User: The target is a DUF1934 domain-containing protein from Coprococcus.

Target sequence: MVKNVTVTVVGEQRTSREENNVEPIELVTRGSLHEKDGVFYLKYDEYYEDLEKPARNLLKFDKLGLDLTKKGEVSAAMSFRSGETREAFYSTPVGMMNISILTEGYQLVETEKGLGLVVVYVMDYGNECVSFNVLRITVE

Starting minibinder: MSSPESSREITERINGLLAEIRKLAPEEDYERYAIAFIVGYNIPGSNLPMAVYADMLQELLEELRRMKARGEIR

A model of the two together, with the target as the first chain:
């Protein structure tokens, strides 16, 4: 069963754990949600004023983790599993890169109105920690 | 000598780098570089680390400057 849903995506990216006053980035959009055997499949598009084509996202997740694929001017494939380091691959107009993602926490909660998930992760590049991130997604 | 670079300071550095690159690169290439910044900053959940993008832009600018010094671009 595929449902039309409202997707709220909120992200915070810090250059150090103690960085203050970081403005979260919020996207509210429409998407589609499908569930099969406890696995959720969420699709949503991201539109930019200066671009004719959206970035298209596919998220596959369950209570153990999240796989995220983005296709657009920047393409990315990421996997989040609590306590694990996984490699993320980005294709961008300025080059291709491989970034290590350590997932510090992952939680999926089912609510009366829908779903919520939170991912806490650290990105490393060149053996240096370059960002500290929190991703929150609400599907209603 | 200085504190670790904040998100705001990295963003300001990226904008400055893009402005310098625009002086040397074709407009269509500049537009694609600017798009990569927009994606890296404004798309939660798959954010390109700003520090990594800034470093890539710095390297590009240095190469463009070397090309100009060698007479390979105007």
């Amino acid at each position: 069963m595929v449902k039309n849903v409202t997707v709220t995506v909120v992200g915070e990216q810090r250059t150090s754990r103690e960085e203050n006053n970081v403005e979260p980035i919020e996207l509210v959009t429409r998407g589609s949600l499908h569930e099969k055997d406890g696995v959720f499949y969420l699709k949503y598009d991201e539109y930019y004023e200066d671009l004719e084509k959206p970035a298209r996202n596919l998220l596959k997740f369950d209570k153990l983790g999240l796989d995220l694929t983005k296709k657009g001017e920047v393409s990315a494939a990421m996997s989040f599993r609590s306590g694990e380091t996984r490699e993320a691959f980005y294709s961008t107009p300025v080059g291709m890169m491989n970034i290590s993602i350590l997932t510090e926490g992952y939680q999926l909660v089912e609510t009366e109105k829908g779903l919520g998930l939170v991912v806490v992760y650290v990105m490393d590049y060149g053996n240096e920690c370059v960002s500290f991130n929190v991703l929150r997604i609400t599907v209603e | 000598m200085s504190s670790p670079e904040s998100s705001r300071e990295i963003t300001e550095r990226i904008n400055g780098l893009l402005a310098e690159i625009r002086k040397l690169a074709p407009e269509e290439d500049y537009e694609r570089y600017a798009i990569a910044f927009i994606v890296g900053y404004n798309i939660p959940g798959s954010n390109l680390p700003m520090a990594v993008y800034a470093d890539m832009l710095q390297e590009l600018l240095e190469e463009l400057r070397r090309m100009k010094a060698r007479g390979e671009i105007r």

All structures and changes in binding are computed predictions, unconfirmed by measurement. What does the binder replacement Pro44Met do?

Model: Pro44Met underperforms the starting design in silico and is dropped. Neither version of this loop gives a reliably placed binder, so contacts cannot explain the difference.

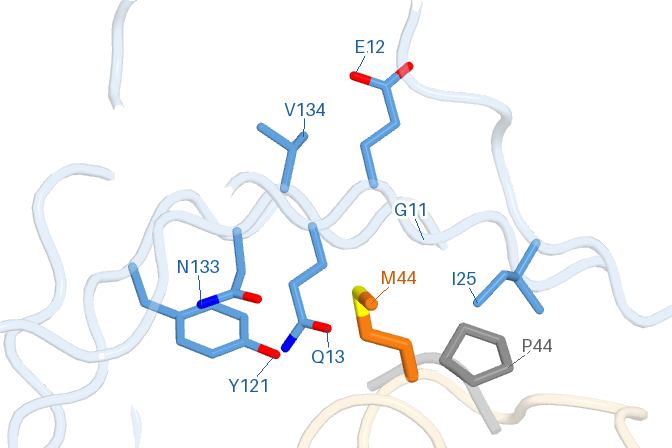
Pro44Met with target Gln13, Ile25 and Tyr121, showing the old side chain in gray, the new one in orange and target residues in blue. The close-ups each come from a single predicted structure, whose polar contacts are dashed; the discussion ignores those that don't recur across predictions.

User: What about Ile35Arg?

Model: Predicted affinity increases, making this the best design so far. The binder now has a well-defined placement, with Arg35 in helix 2 forming a salt bridge to target Glu73. That charge pairing, impossible for isoleucine, probably helps orient the helix.

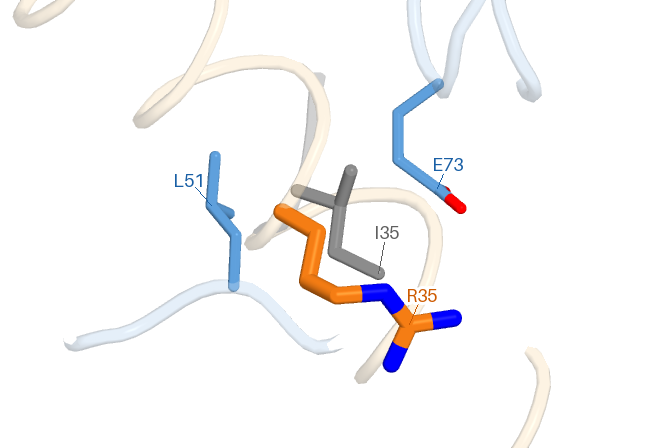
Ile35Arg with target Leu51 and Glu73.

User: How does Gly45Leu fare on that background?

Model: Predicted affinity is about unchanged, so Gly45 stays. The loop glycine only grazes the target, whereas leucine rests against target Leu59, Leu68 and Leu135. However, binder Pro44 and Asn47 lose contact with target Val10 and Tyr121, respectively, which may cancel the gain.

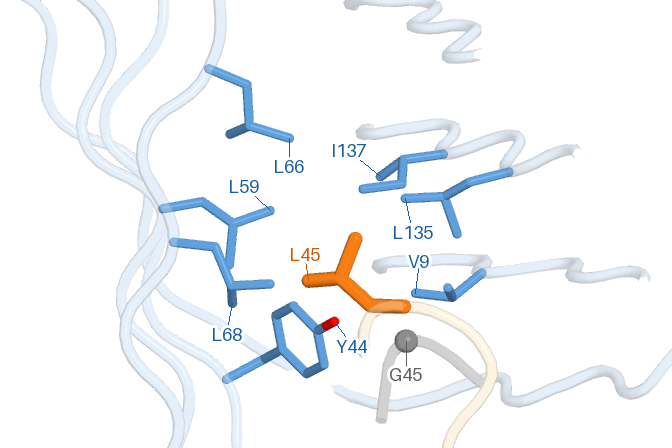
Gly45Leu with target Leu59, Leu68 and Leu135.

User: And Tyr33Ile/Ile38Leu?

Model: The pair is computed to be unfavorable and is not kept. In helix 2, Tyr33 covers target Pro93 and Val94, while the smaller isoleucine reaches only Val94. Leu38 loses the contact Ile38 makes with target Tyr48, although binder Val39 picks it up. Reduced nonpolar packing is a plausible cause, but neither replacement can be blamed alone.

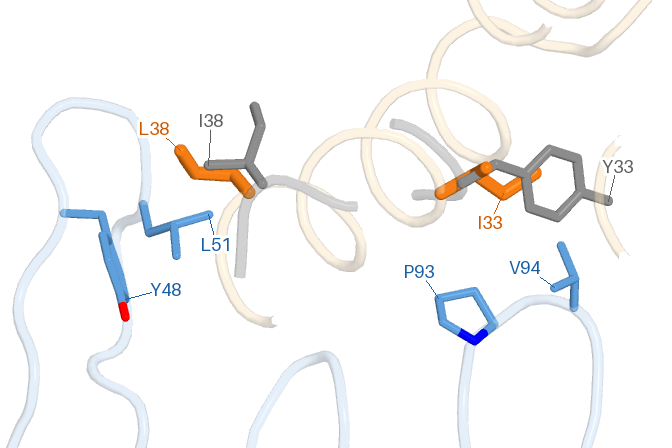
Tyr33Ile/Ile38Leu with target Tyr48, Leu51, Pro93 and Val94.

User: What happens with Ser6Ile?

Model: It is predicted to be harmless, without enough benefit to keep. Serine in helix 1 skims target Thr15 and Glu19, while isoleucine settles against Thr15. The binder shifts, gaining a hydrogen bond to target Gln13 but losing those to Thr15 and Glu19, apparently an even trade.

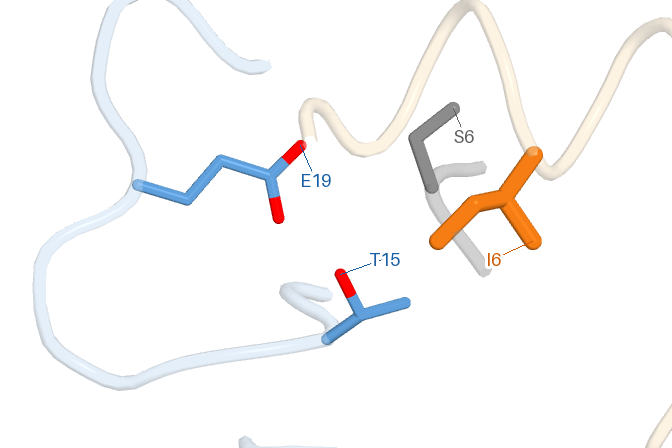
Ser6Ile with target Thr15 and Glu19.

User: What does Val52Phe do?

Model: Predicted affinity decreases sharply, so Val52 stays. This helix 3 valine sits against target Met97, Tyr125 and Val130, and the mutant cannot be placed reliably. The aromatic ring is probably too large for the space.

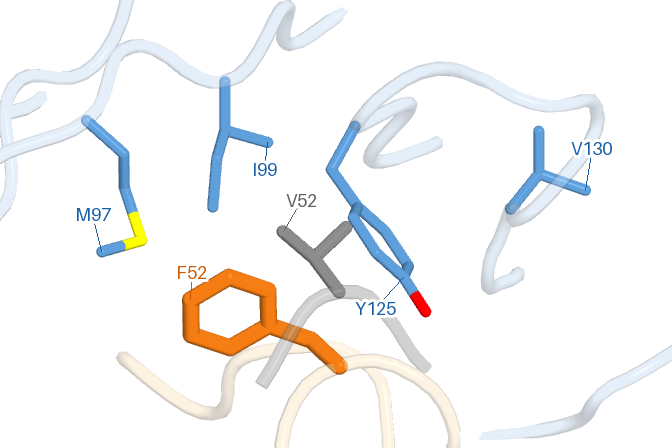
Val52Phe with target Met97, Tyr125 and Val130.

User: How about Ser7Lys?

Model: It ties with the best design so far in silico and is left out. Ser7 in helix 1 hydrogen-bonds to target Glu19, whereas lysine merely brushes target Gln13 and Thr15. Binder Leu48 and Met50 also lose backbone hydrogen bonds to Gln13, suggesting that these particular polar links are dispensable.

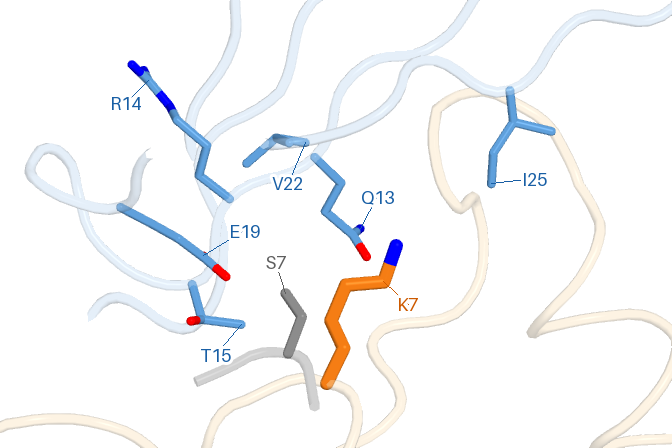
Ser7Lys with target Gln13, Thr15 and Glu19.

User: And Asn42Asp?

Model: The replacement is computed to be neutral and is not adopted. Asparagine at the end of helix 2 lies against target Tyr48, while aspartate only grazes target Ile25. A new hydrogen bond from binder Ser7 to the backbone of target Gln13 may compensate.

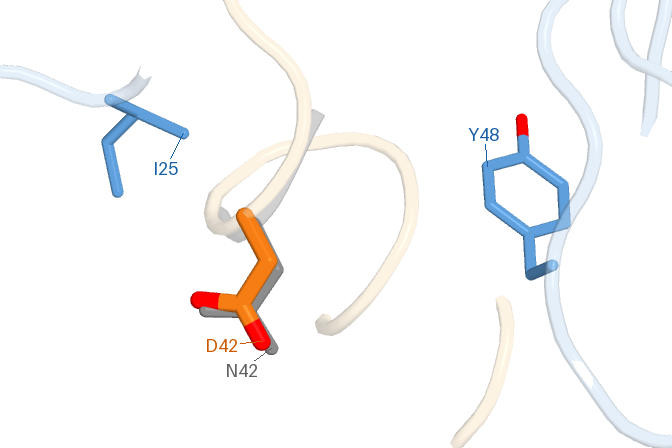
Asn42Asp with target Ile25 and Tyr48.

User: What is the effect of Ile43Met?

Model: It is expected to help, and joins Arg35 in the best design so far. This loop residue switches from target Glu46 and Tyr48 to Lys70 and Val74, which the longer, flexible methionine may reach more easily. Other contacts rearrange too, including a new backbone hydrogen bond between binder Gly45 and target Tyr121.

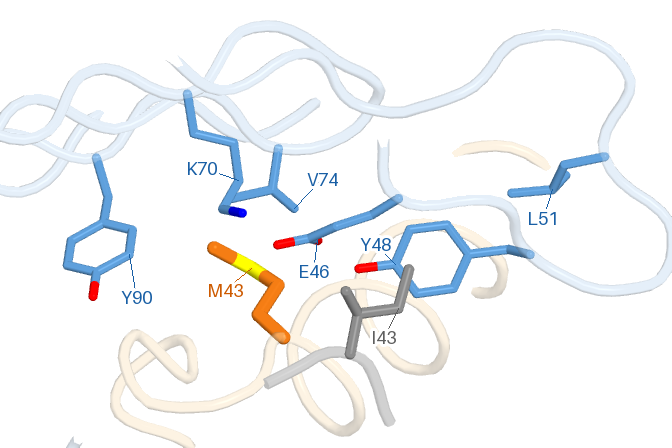
Ile43Met with target Glu46, Tyr48, Lys70 and Val74.

User: How does Ala34Arg compare?

Model: Predicted affinity hardly moves, so Ala34 remains. Neither side chain at this helix 2 position makes lasting contact with the target. Unlike Arg35 next door, this arginine apparently has no partner for its charge.

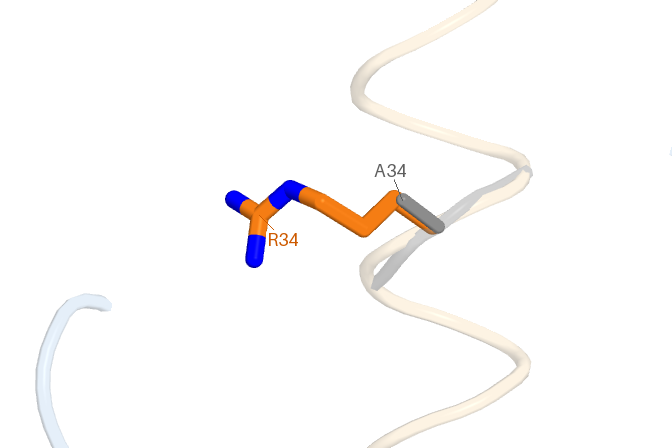
Ala34Arg, with no target residue close enough to be drawn.

User: What about Asn42Leu?

Model: It is predicted to be very harmful and is discarded. In the best design so far, Asn42 only skims target Ile25 and Tyr48, yet with leucine the binder has no dependable placement. Such light contacts do not explain so large a drop.

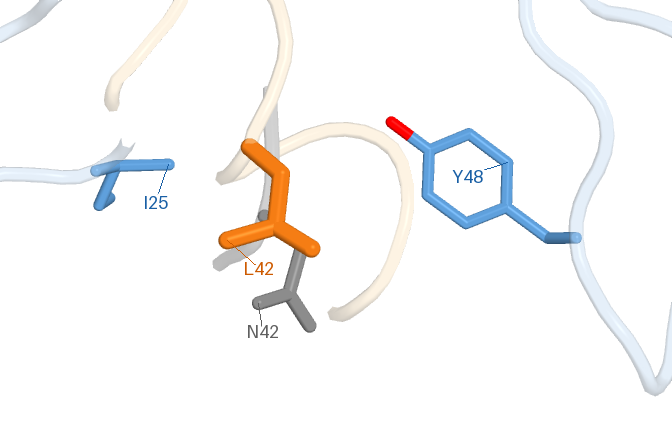
Asn42Leu with target Ile25 and Tyr48.

User: And Arg32Pro?

Model: This mutant underperforms by a wide margin in silico, so Arg32 stays. Arginine leans on target Pro93, while the mutant's binding mode is uncertain. Proline lacks the backbone amide hydrogen used in helical bonding and may distort helix 2, besides removing the long side chain.

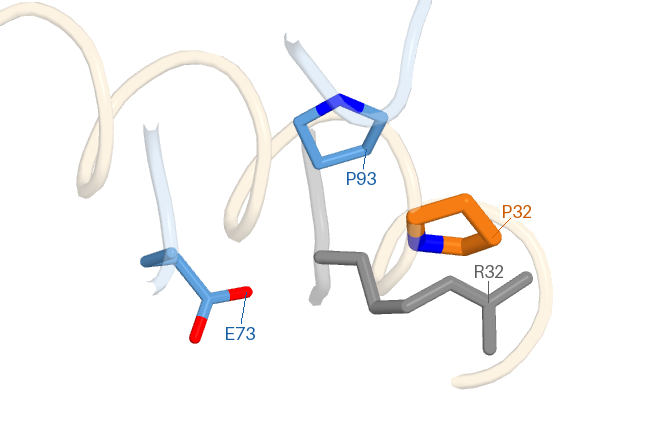
Arg32Pro laid onto the earlier design's pose, with target Glu73 and Pro93.

User: What does Leu60Phe do?

Model: It is expected to hurt and is not kept. Both side chains reach target Val94 from helix 3, and the mutant even adds a contact between binder Leu57 and Val94. The contacts leave the loss unexplained, though the ring may fit less well.

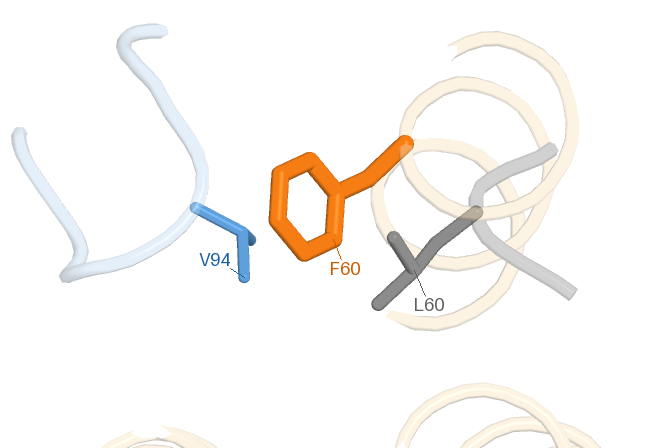
Leu60Phe with target Val94.

User: How does Pro49Leu fare?

Model: Predicted affinity increases greatly, and Leu49 joins Arg35 and Met43 in the best design so far. Early in helix 3, leucine retains proline's contacts with target Tyr90, Ile99 and Met123 but gives up Met97. The binder shifts, bringing its Ile38 against target Tyr48 and Leu51, while helix 1 loses hydrogen bonds to target Thr15 and Glu19. Leucine may fill this hydrophobic patch better, or free the backbone to settle more snugly.

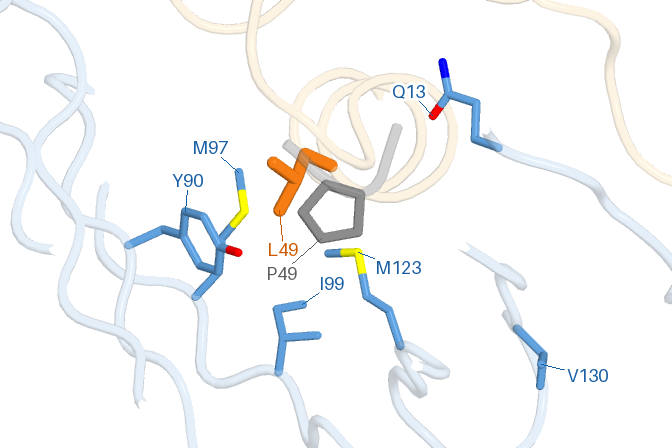
Pro49Leu with target Tyr90, Met97, Ile99 and Met123.

User: What happens with Ser6Leu/Gly40Leu?

Model: This mutant outperforms the best design so far in silico, and both replacements carry forward. Gly40 in helix 2 scarcely reaches target Val74, whereas leucine nestles against Val74 and Met97. Binder position 6 goes from no stable contact to brushing target Thr15, and binder Met1 and Ser3 gain hydrogen bonds, though some packing is lost elsewhere. Filling a nonpolar gap at position 40 is a plausible explanation, but no mutant isolates it.

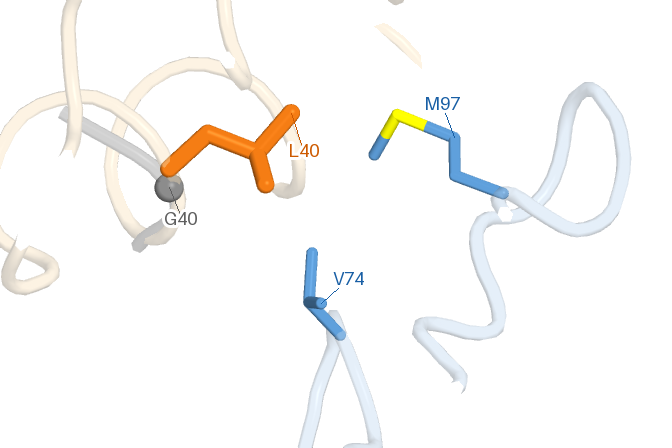
Gly40Leu with target Val74 and Met97.

User: How about Met56Arg?

Model: It is computed to make little difference, so Met56 stays. Methionine in helix 3 spans target Val94, Gly95 and Met97. Arginine retains only Val94, and binder Leu60 loses its contact there. Arginine's nonpolar stem may partly stand in for methionine.

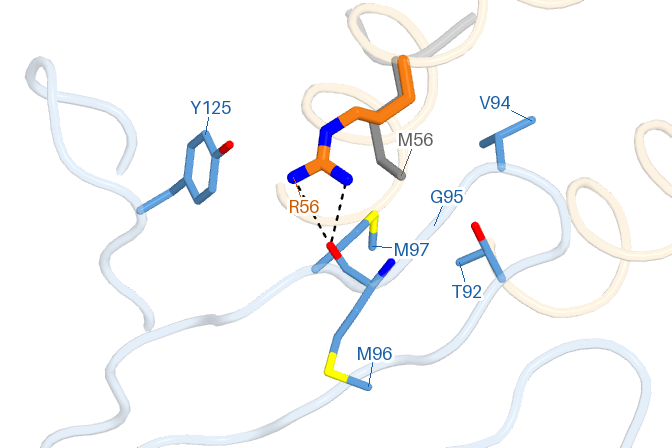
Met56Arg with target Val94, Gly95 and Met97.

User: And Asn42Phe?

Model: It is predicted to be harmless, but offers no clear gain and is left out. Both residues lie against target Tyr48, and binder Met43 and Tyr53 regain contact with target Val74 and Met97, respectively. Bulk or hydrophobicity alone therefore seems unlikely to explain the Asn42Leu result, although the backgrounds differ.

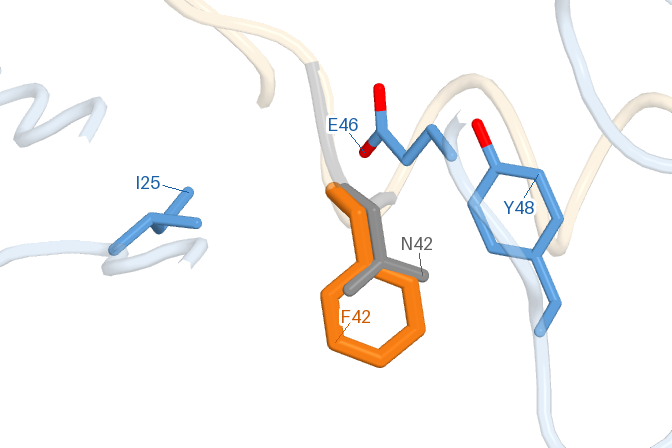
Asn42Phe with target Ile25, Glu46 and Tyr48.

User: What does Pro4Tyr do?

Model: Predicted affinity stays about level, and Pro4 remains. Proline in helix 1 touches target Asn21 and Glu23, while tyrosine only grazes target Glu19. Packing against this polar loop seems to contribute little.

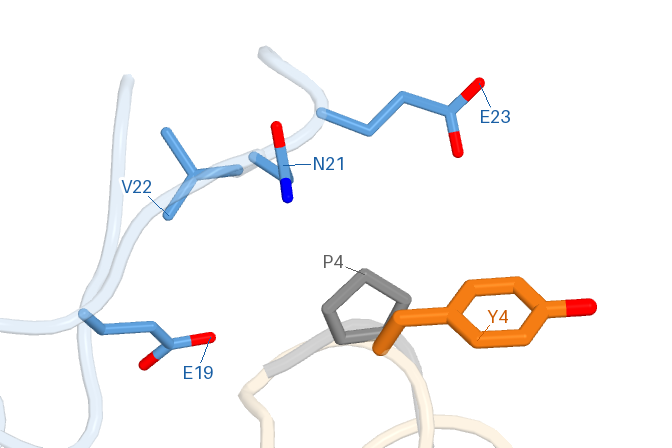
Pro4Tyr with target Glu19, Asn21 and Glu23.

User: Which design ranks highest overall?

Model: The Ser6Leu/Ile35Arg/Gly40Leu/Ile43Met/Pro49Leu mutant, which far outperforms the start in silico and has a confidently predicted interface.

Its sequence: MSSPELSREITERINGLLAEIRKLAPEEDYERYARAFIVLYNMPGSNLLMAVYADMLQELLEELRRMKARGEIR

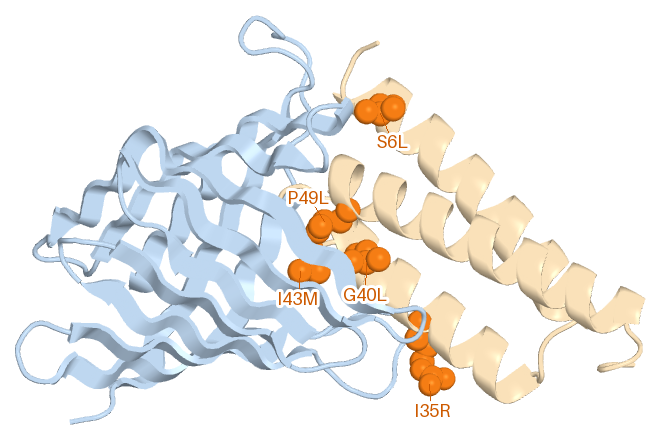
The whole final complex, with the target in pale blue, the binder in pale orange and side chains that differ from the start as orange spheres.

User: What does this target want from a binder?

Model: The predictions favor a closely fitted nonpolar surface on helices 2 and 3, supported by a salt bridge from binder Arg35 to target Glu73. They favor leucine at binder position 49 against target Tyr90 and Met123, and flexible methionine at 43 against target Lys70 and Tyr90. Leucine at 40, assessed only together with Leu6, covers target Val74 and Met97.

Binder Leu48 and a compact Val52 sit on the target strands around Tyr125. Binder Arg32, Tyr33, Tyr53 and Leu60 line the target's Pro93 and Val94 loop, while binder Ile38 and Val39 meet target Tyr48. Binder Ser46 and Asn47 add hydrogen bonds to target Gln13.

The predictions argue against phenylalanine at binder positions 52 and 60, proline at 32, leucine at 42, the Tyr33Ile/Ile38Leu pair and, on the starting background, methionine at 44. The single replacements tried at 4, 6, 7, 34, 45 and 56 change little. Extra contacts alone do not ensure higher predicted affinity, so each side chain needs to fit without costing its neighbors their own contacts.